# Fitting a minibinder to an invasion associated locus B protein

A tryptophan sits in a loop on the target, just ahead of a helix, its broad aromatic ring offering a surface for a binder to lean against. The target is an invasion associated locus B family protein from Erythrobacteraceae, and the starting design was a helical minibinder of 85 residues. Every structure and outcome here is a model's prediction, plausible but untested by experiment.

Target sequence: MKPIYLQVTAAIAAGLGLSASAACAQQPATQPPQQTAAPDDMSWNDAPQTKGDWVYRTAGSESFAEFHSPTREMLFQMNCTADRQIFIAAASSTLAEGAITIRTETQARTLSAAAREGWRVAVLRPSDPLLDAMAITKGRFAVEMAGQPSLYLPAWAEVTRVIEDCR

Starting binder: QKEDSDIFSRYFNAIKYLYERLSRDPNSPDYKDLKKFSKDFLKKNPEEFDKLRDLLLKTKDPKDKRKFLRFFRKYQELDRKIYKQ

The predicted pose of the binder on its target:
């Protein structure tokens, strides 16, 4: 059995000078990955609801609202942890960490999210007003991550239930 | 303050009553009336519901917020039950 090391390699940036890497300098890898909505653009509100369904479940003292595609792939999750924090996780097509933008009828918030094998994960306090906005928004809320299609998830009872569990 | 608590109580009790009746007998003639009432109420009174949402978003009292979330969840359950069938 092999222990897991956090290998902190001190940067051996002994100034390998300009000779080696300059010729192979990476171009900016992507077009601006921001999904650019015009500042007053409400077109996300007209977008079709993401196909799928919510499932509410519990495991021990934790509860989960999981949104599954029609093929039962989990796309988004809200989790009330045993320590009473709300984790939100969105399926990500990249392994890079980044942001999750949650957009509701009344507010939008960009959250810093950690990468976790196929997911971006953010933590919210149970009292966070963004959670209330997600639960009570008309129709749906948007989950936006640069470089991939947005999710438009229905604000249904499973979302509200997980928030209640954590308060 | 105002009668914020009264507003929540009126909507909560109405939705709870309708939800309980629907749950007991989904084939009741009342089911069609409940479905029509819910659609007509929401269509005719969007501003009243918006006022309740705005009021709760501004509310700082955790007990009032908890009552709203429970009310809203019952409404969400009823709405899905009516339209999913």
């Amino acid at each position: 059995m092999k222990p897991i090391y956090l290998q902190v390699t001190a940067a051996i940036a002994a100034g390998l000078g300009l000779s080696a890497s300059a010729a192979c300098a990476q171009q900016p890898a992507t077009q601006p990955p921001q999904q650019t909505a015009a500042p007053d653009d409400m077109s996300w509100n007209d977008a079709p609801q993401t196909k799928g369904d919510w499932v509410y479940r519990t495991a021990g003292s934790e509860s989960f609202a999981e949104f599954h595609s029609p093929t039962r792939e989990m796309l988004f999750q809200m989790n009330c942890t045993a320590d009473r924090q709300i984790f939100i996780a969105a399926a990500s097509s990249t392994l890079a960490e980044g942001a999750i933008t949650i957009r509701t009828e009344t507010q939008a918030r960009t959250l810093s999210a950690a990468a976790r094998e196929g997911w971006r994960v953010a933590v919210l306090r149970p009292s966070d007003p963004l959670l209330d906005a997600m639960a009570i928004t008309k129709g749906r809320f948007a989950v936006e991550m640069a470089g991939q299609p947005s999710l438009y998830l229905p604000a249904w009872a499973e979302v509200t239930r997980v928030i209640e569990d954590c308060r | 303050q105002k009668e914020d608590s009264d507003i929540f109580s009126r909507y909560f009790n109405a939705i709870k009553y309708l939800y309980e009746r629907l749950s007991r007998d989904p084939n009741s003639p009342d089911y069609k009336d409940l479905k029509k009432f819910s659609k007509d109420f929401l269509k005719k009174n969007p501003e009243e519901f918006d006022k309740l949402r705005d009021l709760l978003l501004k509310t700082k009292d955790p007990k009032d917020k908890r009552k709203f979330l429970r009310f809203f969840r019952k409404y969400q359950e009823l709405d899905r039950k009516i339209y999913k069938q």

That tryptophan is the target's W156. The binder approached the site with helices 3 and 4, the first facing the target's D132, I136 and K138, the second extending to W156, A157, T160 and E164. Each variant was built on the baseline, meaning the best design up to that point. All substitutions are in the binder.

## Q1G/F72L/R80H

The predicted affinity of Q1G/F72L/R80H was about the same as the baseline's. In helix 4, F72 had rested against the target's I136, and leucine kept that contact while also reaching A135 and T160, so an aromatic ring seemed unnecessary. H80 stayed against the target's W156 but gave up arginine's salt bridge to E158. Position 1, at the binder's tip, stayed clear of the target.

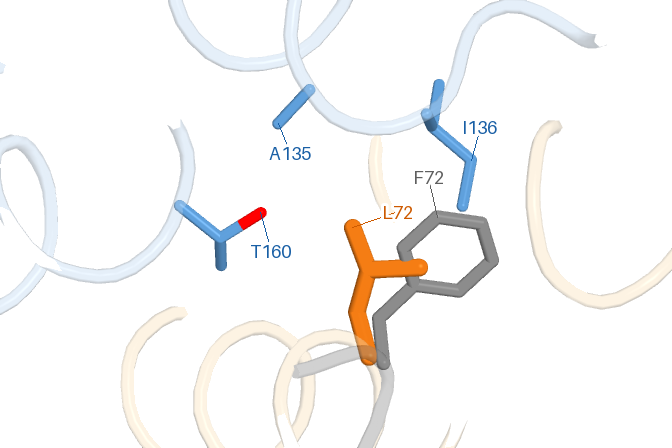
F72L beside the target's A135, I136 and T160, with the old side chain in gray, the new one in orange and target residues in blue. These views use one predicted model apiece and draw its polar contacts as dashes; a bond that most other predictions lack is treated as absent in the text.

## D50W/L57Y/R73K

For D50W/L57Y/R73K, modelled binding showed a loss relative to the baseline. In helix 3, W50 lay against the target's K138 but could not replace aspartate's salt bridge, and Y57 kept the target's I136 while losing D132. K73, in helix 4, preserved the salt bridge to the target's E164 but no longer nestled against it. The binder's L69 also slipped off the target's R167. A new salt bridge from the binder's R80 to the target's D53 apparently did not compensate.

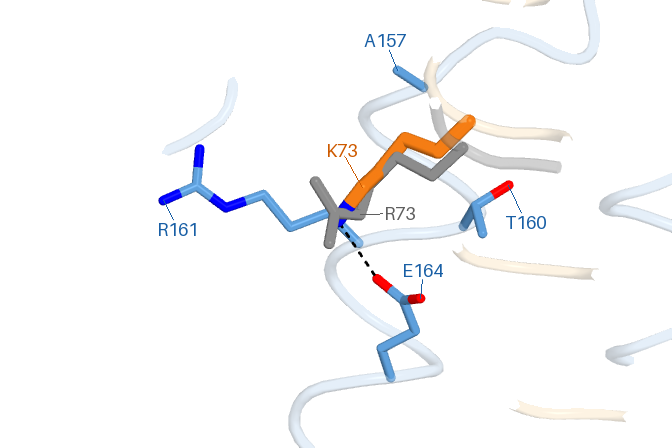
R73K with the target's A157, T160, R161 and E164.

## K65G/F72Y/R80N

Taking on K65G/F72Y/R80N brought a large predicted loss of binding, and the model could not place the binder reliably. These helix 4 substitutions removed the charges that had paired with the target's D132 and E158, and added a hydroxyl to the ring facing its nonpolar I136. Glycine also tends to loosen helices. Any of these could have contributed.

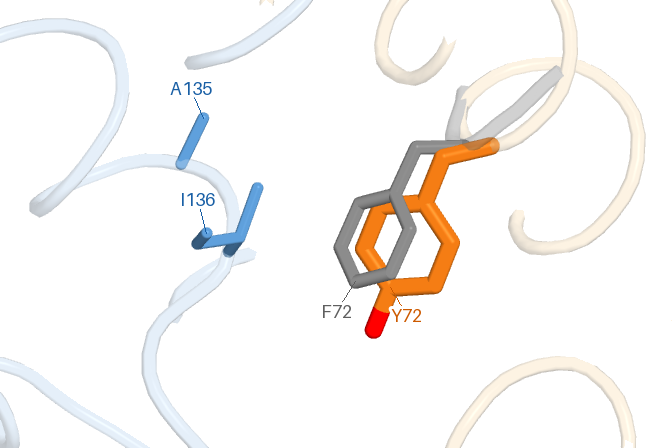
F72Y near the target's A135 and I136.

## R53L/R70Y/Q76V

As a result of R53L/R70Y/Q76V, computed affinity fell sharply, and no convincing complex emerged. In helix 3, R53 had formed a salt bridge with the target's E105 and a hydrogen bond to the I136 backbone. In helix 4, Q76 had hydrogen bonded to the target's T160 and to the backbone of A135 and A155. Leucine and valine side chains can make none of these bonds, a likelier explanation than the change at R70, which only grazed the target's E164.

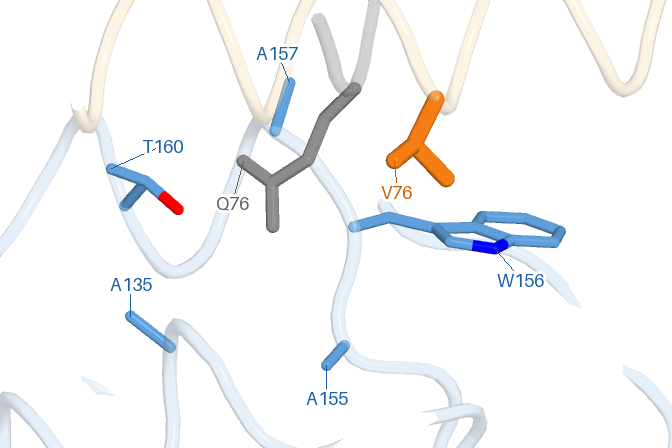
Q76V, laid onto the earlier design's pose, with the target's A135, A155, W156, A157 and T160.

## R53L/L57M/R80F

With R53L/L57M/R80F in place, the binder was predicted to bind far worse, with no dependable docking position. Methionine was a mild change for L57, which lay against the target's D132 and I136. The other substitutions replaced arginines with hydrophobic residues, removing the polar groups that had engaged the target's E105, I136 backbone and E158. R53L had now appeared in two large losses, though never alone.

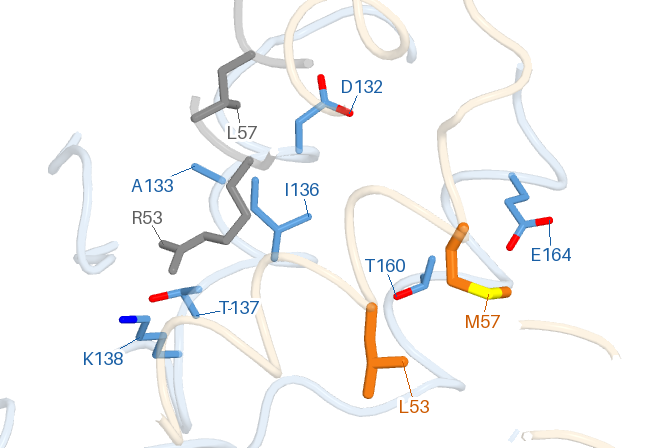
L57M and R53L, laid onto the earlier design's pose, near the target's D132, A133, I136 and K138.

## R53K/F72W/Q76H

Predicted affinity for R53K/F72W/Q76H was far below the baseline's, and the binder's placement was uncertain. Lysine kept the charge at position 53 but lacked arginine's reach and flat hydrogen-bonding head. Tryptophan added bulk opposite the target's I136, while histidine put a rigid ring where glutamine's amide had met the target's backbone. Retaining charge and polarity was seemingly not enough in this combination.

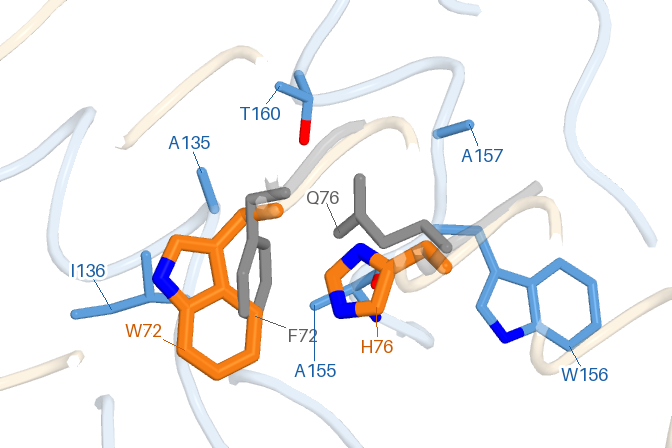
Q76H and F72W with the target's A135, I136, A155, W156, A157 and T160.

## L57M/F72L/R80E

Modelled binding for L57M/F72L/R80E came out about level with the baseline. M57 left the target's I136, kept D132 and picked up P129 and A133, while L72 again touched A135, I136 and T160. E80 still leaned on the target's W156, despite bringing a negative charge close to its acidic D53 and E158. That tolerance suggested the salt bridge at binder position 80 was dispensable.

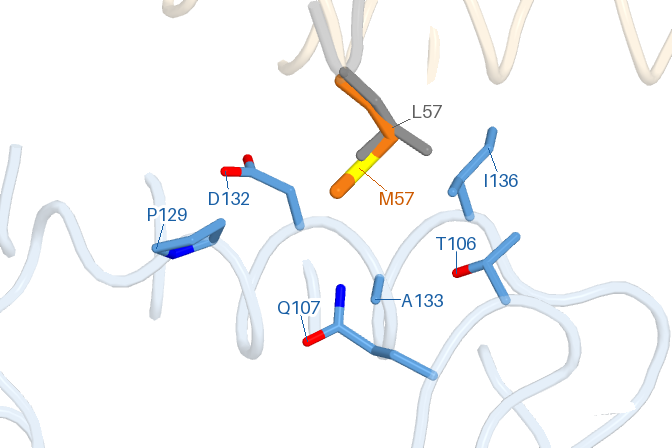
L57M among the target's T106, P129, D132, A133 and I136.

## D50Q/R53L/L57W

Adopting D50Q/R53L/L57W led to a predicted loss of binding. The binder shifted, and none of these helix 3 positions kept a lasting hold on the target, abandoning E105, D132, I136 and K138. Helix 4 suffered too, as L69 lost the target's R167 and R73 no longer lay against E164. Removing charges while adding a bulky ring may have unseated this side of the interface.

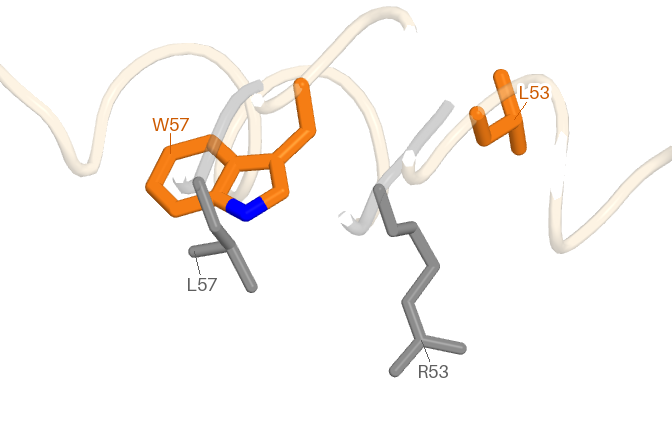
R53L and L57W, with the old binder laid onto the new pose and no target residue close enough to draw.

## L57F/F72H/Q76E

With L57F/F72H/Q76E, computed affinity decreased, and the model found no trustworthy arrangement. Phenylalanine enlarged one side chain facing the target's I136, and histidine made another more polar. Glutamate has nearly glutamine's shape, but when charged it cannot donate hydrogen bonds, which would make it a poor partner for the target's backbone carbonyls.

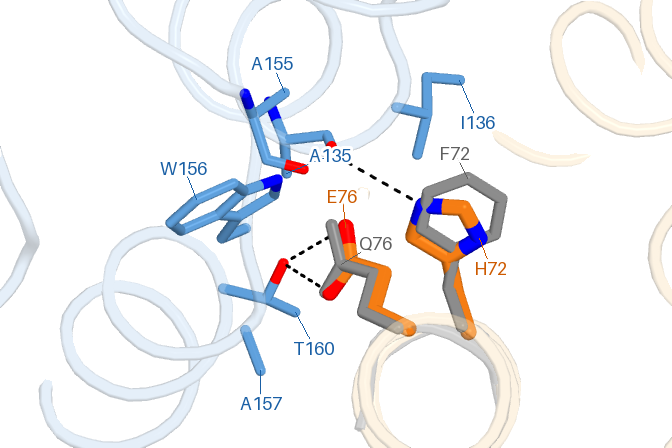
Q76E and F72H with the target's A135, I136, A155, W156, A157 and T160.

## R53H/K65H/Q76S

Carrying R53H/K65H/Q76S, the binder was expected to bind much worse, and it could not be docked with confidence. Histidine is shorter than arginine or lysine and mostly neutral, so it probably could not maintain the salt bridges to the target's E105 and D132. Serine can hydrogen bond, but was likely too short to span the target's A135, A155 and T160 as Q76 had.

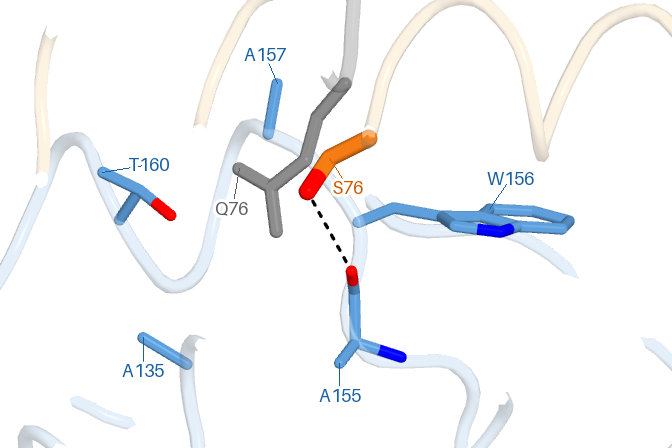
Q76S with the target's A135, A155, W156, A157 and T160.

## L57I/F68L/R70F

The modelled affinity of L57I/F68L/R70F roughly matched the baseline's. I57 kept the target's I136 but lost D132, and the binder's L69 lost the target's R167. In helix 4, position 68 stayed out of the interface and F70 merely brushed the target's E164, as arginine had. A similarly sized aliphatic residue at position 57 seemed acceptable.

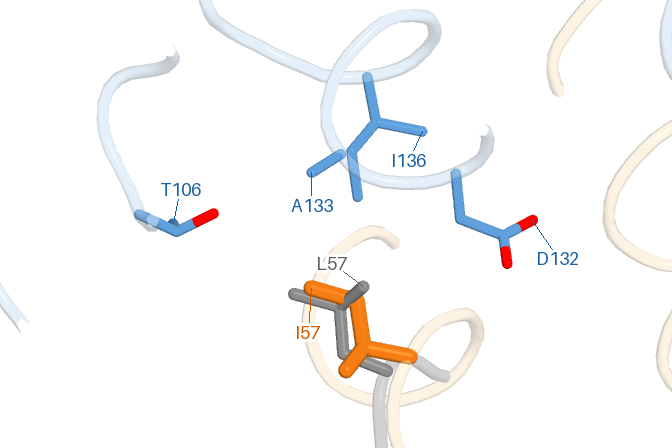
L57I near the target's T106, D132, A133 and I136.

## R70A/R73Y/K84E

For R70A/R73Y/K84E, the prediction was a large loss against the baseline, with no reliable bound structure. R73 had stretched across the target's A157, T160 and R161 and formed a salt bridge with E164, a pairing tyrosine cannot make. K84E, in the binder's tail, reversed a charge that had paired with the target's D53. Both looked costlier than trimming the peripheral R70, though the effects could not be separated.

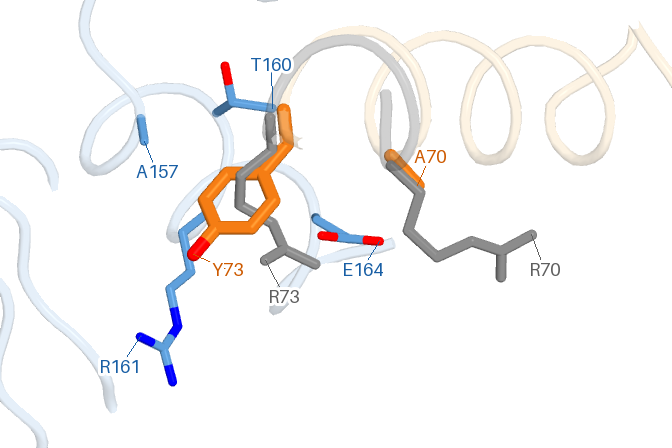
R73Y and R70A with the target's A157, T160, R161 and E164.

## D64L/R66K/R70K

Introducing D64L/R66K/R70K improved predicted binding, and this variant became the baseline. All three positions lay in helix 4, outside the heart of the interface. L64, like aspartate, had no lasting target contact, K66 newly grazed the target's R167, and K70 still only skimmed E164. The binder's R53 even lost its salt bridge to the target's E105. These contacts did not explain the gain.

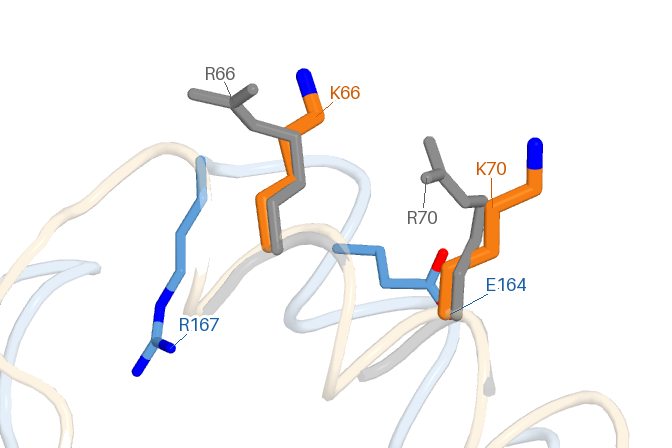
R66K and R70K near the target's E164 and R167.

## L57T/L69I/Q76I

Following L57T/L69I/Q76I, computed affinity dropped steeply from the new baseline, and the binding mode was unresolved. L57 had by now been nestled against the target's T106, D132, A133 and I136, and L69 against T160, I163 and E164. All the replacements branch close to the backbone, which suits helices less well and may have spoiled the fit. Isoleucine also removed the hydrogen-bonding amide of Q76.

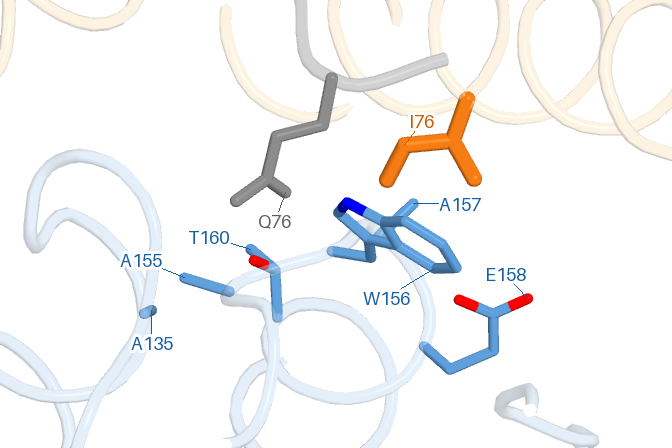
Q76I, laid onto the earlier design's pose, with the target's A135, A155, W156, A157 and T160.

## L56Y/L69N/R80T

With L56Y/L69N/R80T, the binder was predicted to bind far worse. In helix 3, Y56 kept leucine's contacts with the target's D132 and I136 and added a hydrogen bond to D132. N69 kept the target's E164 and hydrogen bonded to R167, but let go of T160 and I163. T80 lost both the target's W156 and E158. Although the binder's R53 regained its salt bridge to the target's E105, the added polar bonds apparently could not repay the lost packing.

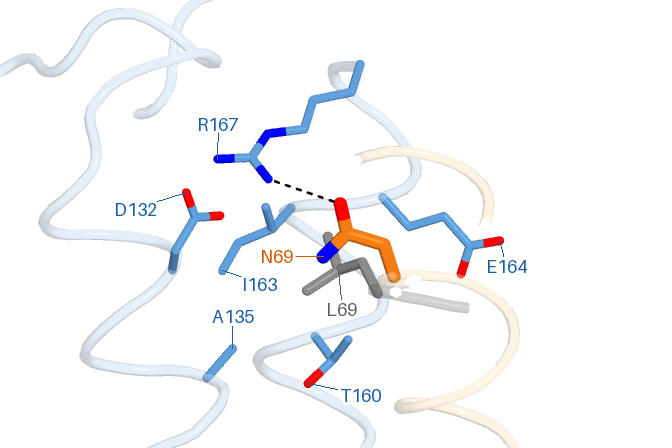
L69N with the target's T160, I163, E164 and R167.

## K16A/K51R/K81I

Predicted affinity for K16A/K51R/K81I was higher than the baseline's, so these substitutions were carried forward. The positions, in helices 1, 3 and 4 respectively, had no persistent contact with the target before or after. An effect on the binder's own fold was possible, since alanine favors helices, but the interface offered no explanation.

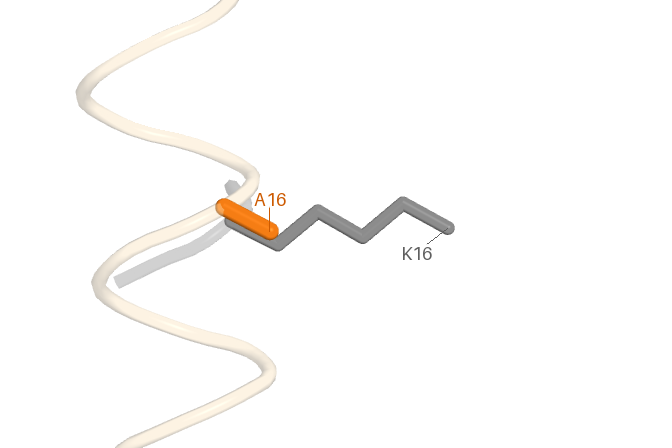
K16A, with no target residue close enough to draw.

## P26E/R80H/Y83N

Modelled binding for P26E/R80H/Y83N showed a gain over the baseline, and this variant took its place. H80 again kept the target's W156 and surrendered the salt bridge to E158. Position 26, in a loop, and position 83, at the end of helix 4, stayed off the target. R80H had earlier appeared in a neutral variant, so it could not be singled out for credit, and the contacts left the gain unexplained.

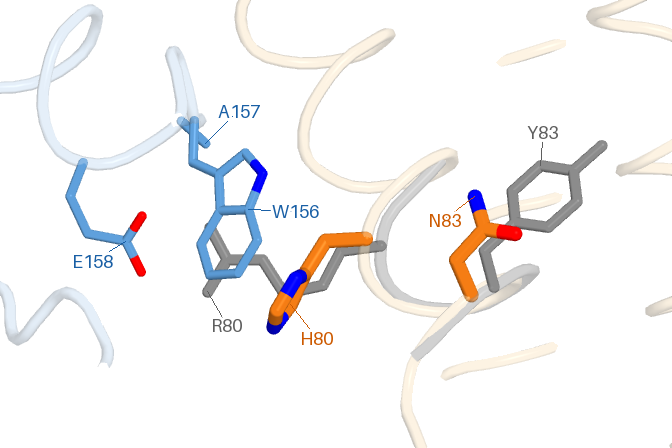
R80H and Y83N near the target's W156, A157 and E158.

## The resulting design

The best design combined D64L/R66K/R70K, K16A/K51R/K81I and P26E/R80H/Y83N. It was predicted to bind far better than the start, with a confidently modelled interface.

Final binder: QKEDSDIFSRYFNAIAYLYERLSRDENSPDYKDLKKFSKDFLKKNPEEFDRLRDLLLKTKDPKLKKKFLKFFRKYQELDHIINKQ

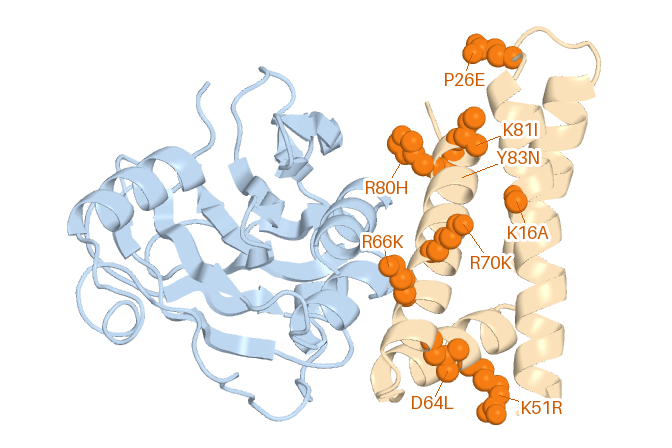
The whole final complex, with the target in pale blue, the binder in pale orange and side chains that differ from the start as orange spheres.

## What this target wants

The predictions favor a binder that surrounds the target's I136 with moderately sized hydrophobic side chains: L56, L57 and F72. Methionine or isoleucine at 57 and leucine at 72 were tolerated, whereas aromatics at 56 or 57 and larger or more polar rings at 72 appeared only in predicted losses. The binder's L69 is best left as leucine against the target's T160 and E164.

They also favor long polar side chains in specific places. The binder's Q76 bonds to the target's T160 and the backbone of A135 and A155, while R53 bonds to the I136 backbone. Every variant replacing either was predicted to bind worse, although other substitutions always came along. Complementary charges appear worth keeping as well: the binder's D50 for the target's K138, K65 for D132 and R73 for E164. At position 80, contact with the target's W156 seems more useful than a salt bridge, and histidine supplies it.

The changes to avoid are those that shorten these polar anchors, strip their bonding groups or crowd the target's I136. The predicted gains came from variants that left this core intact and altered the rim and the rest of the binder.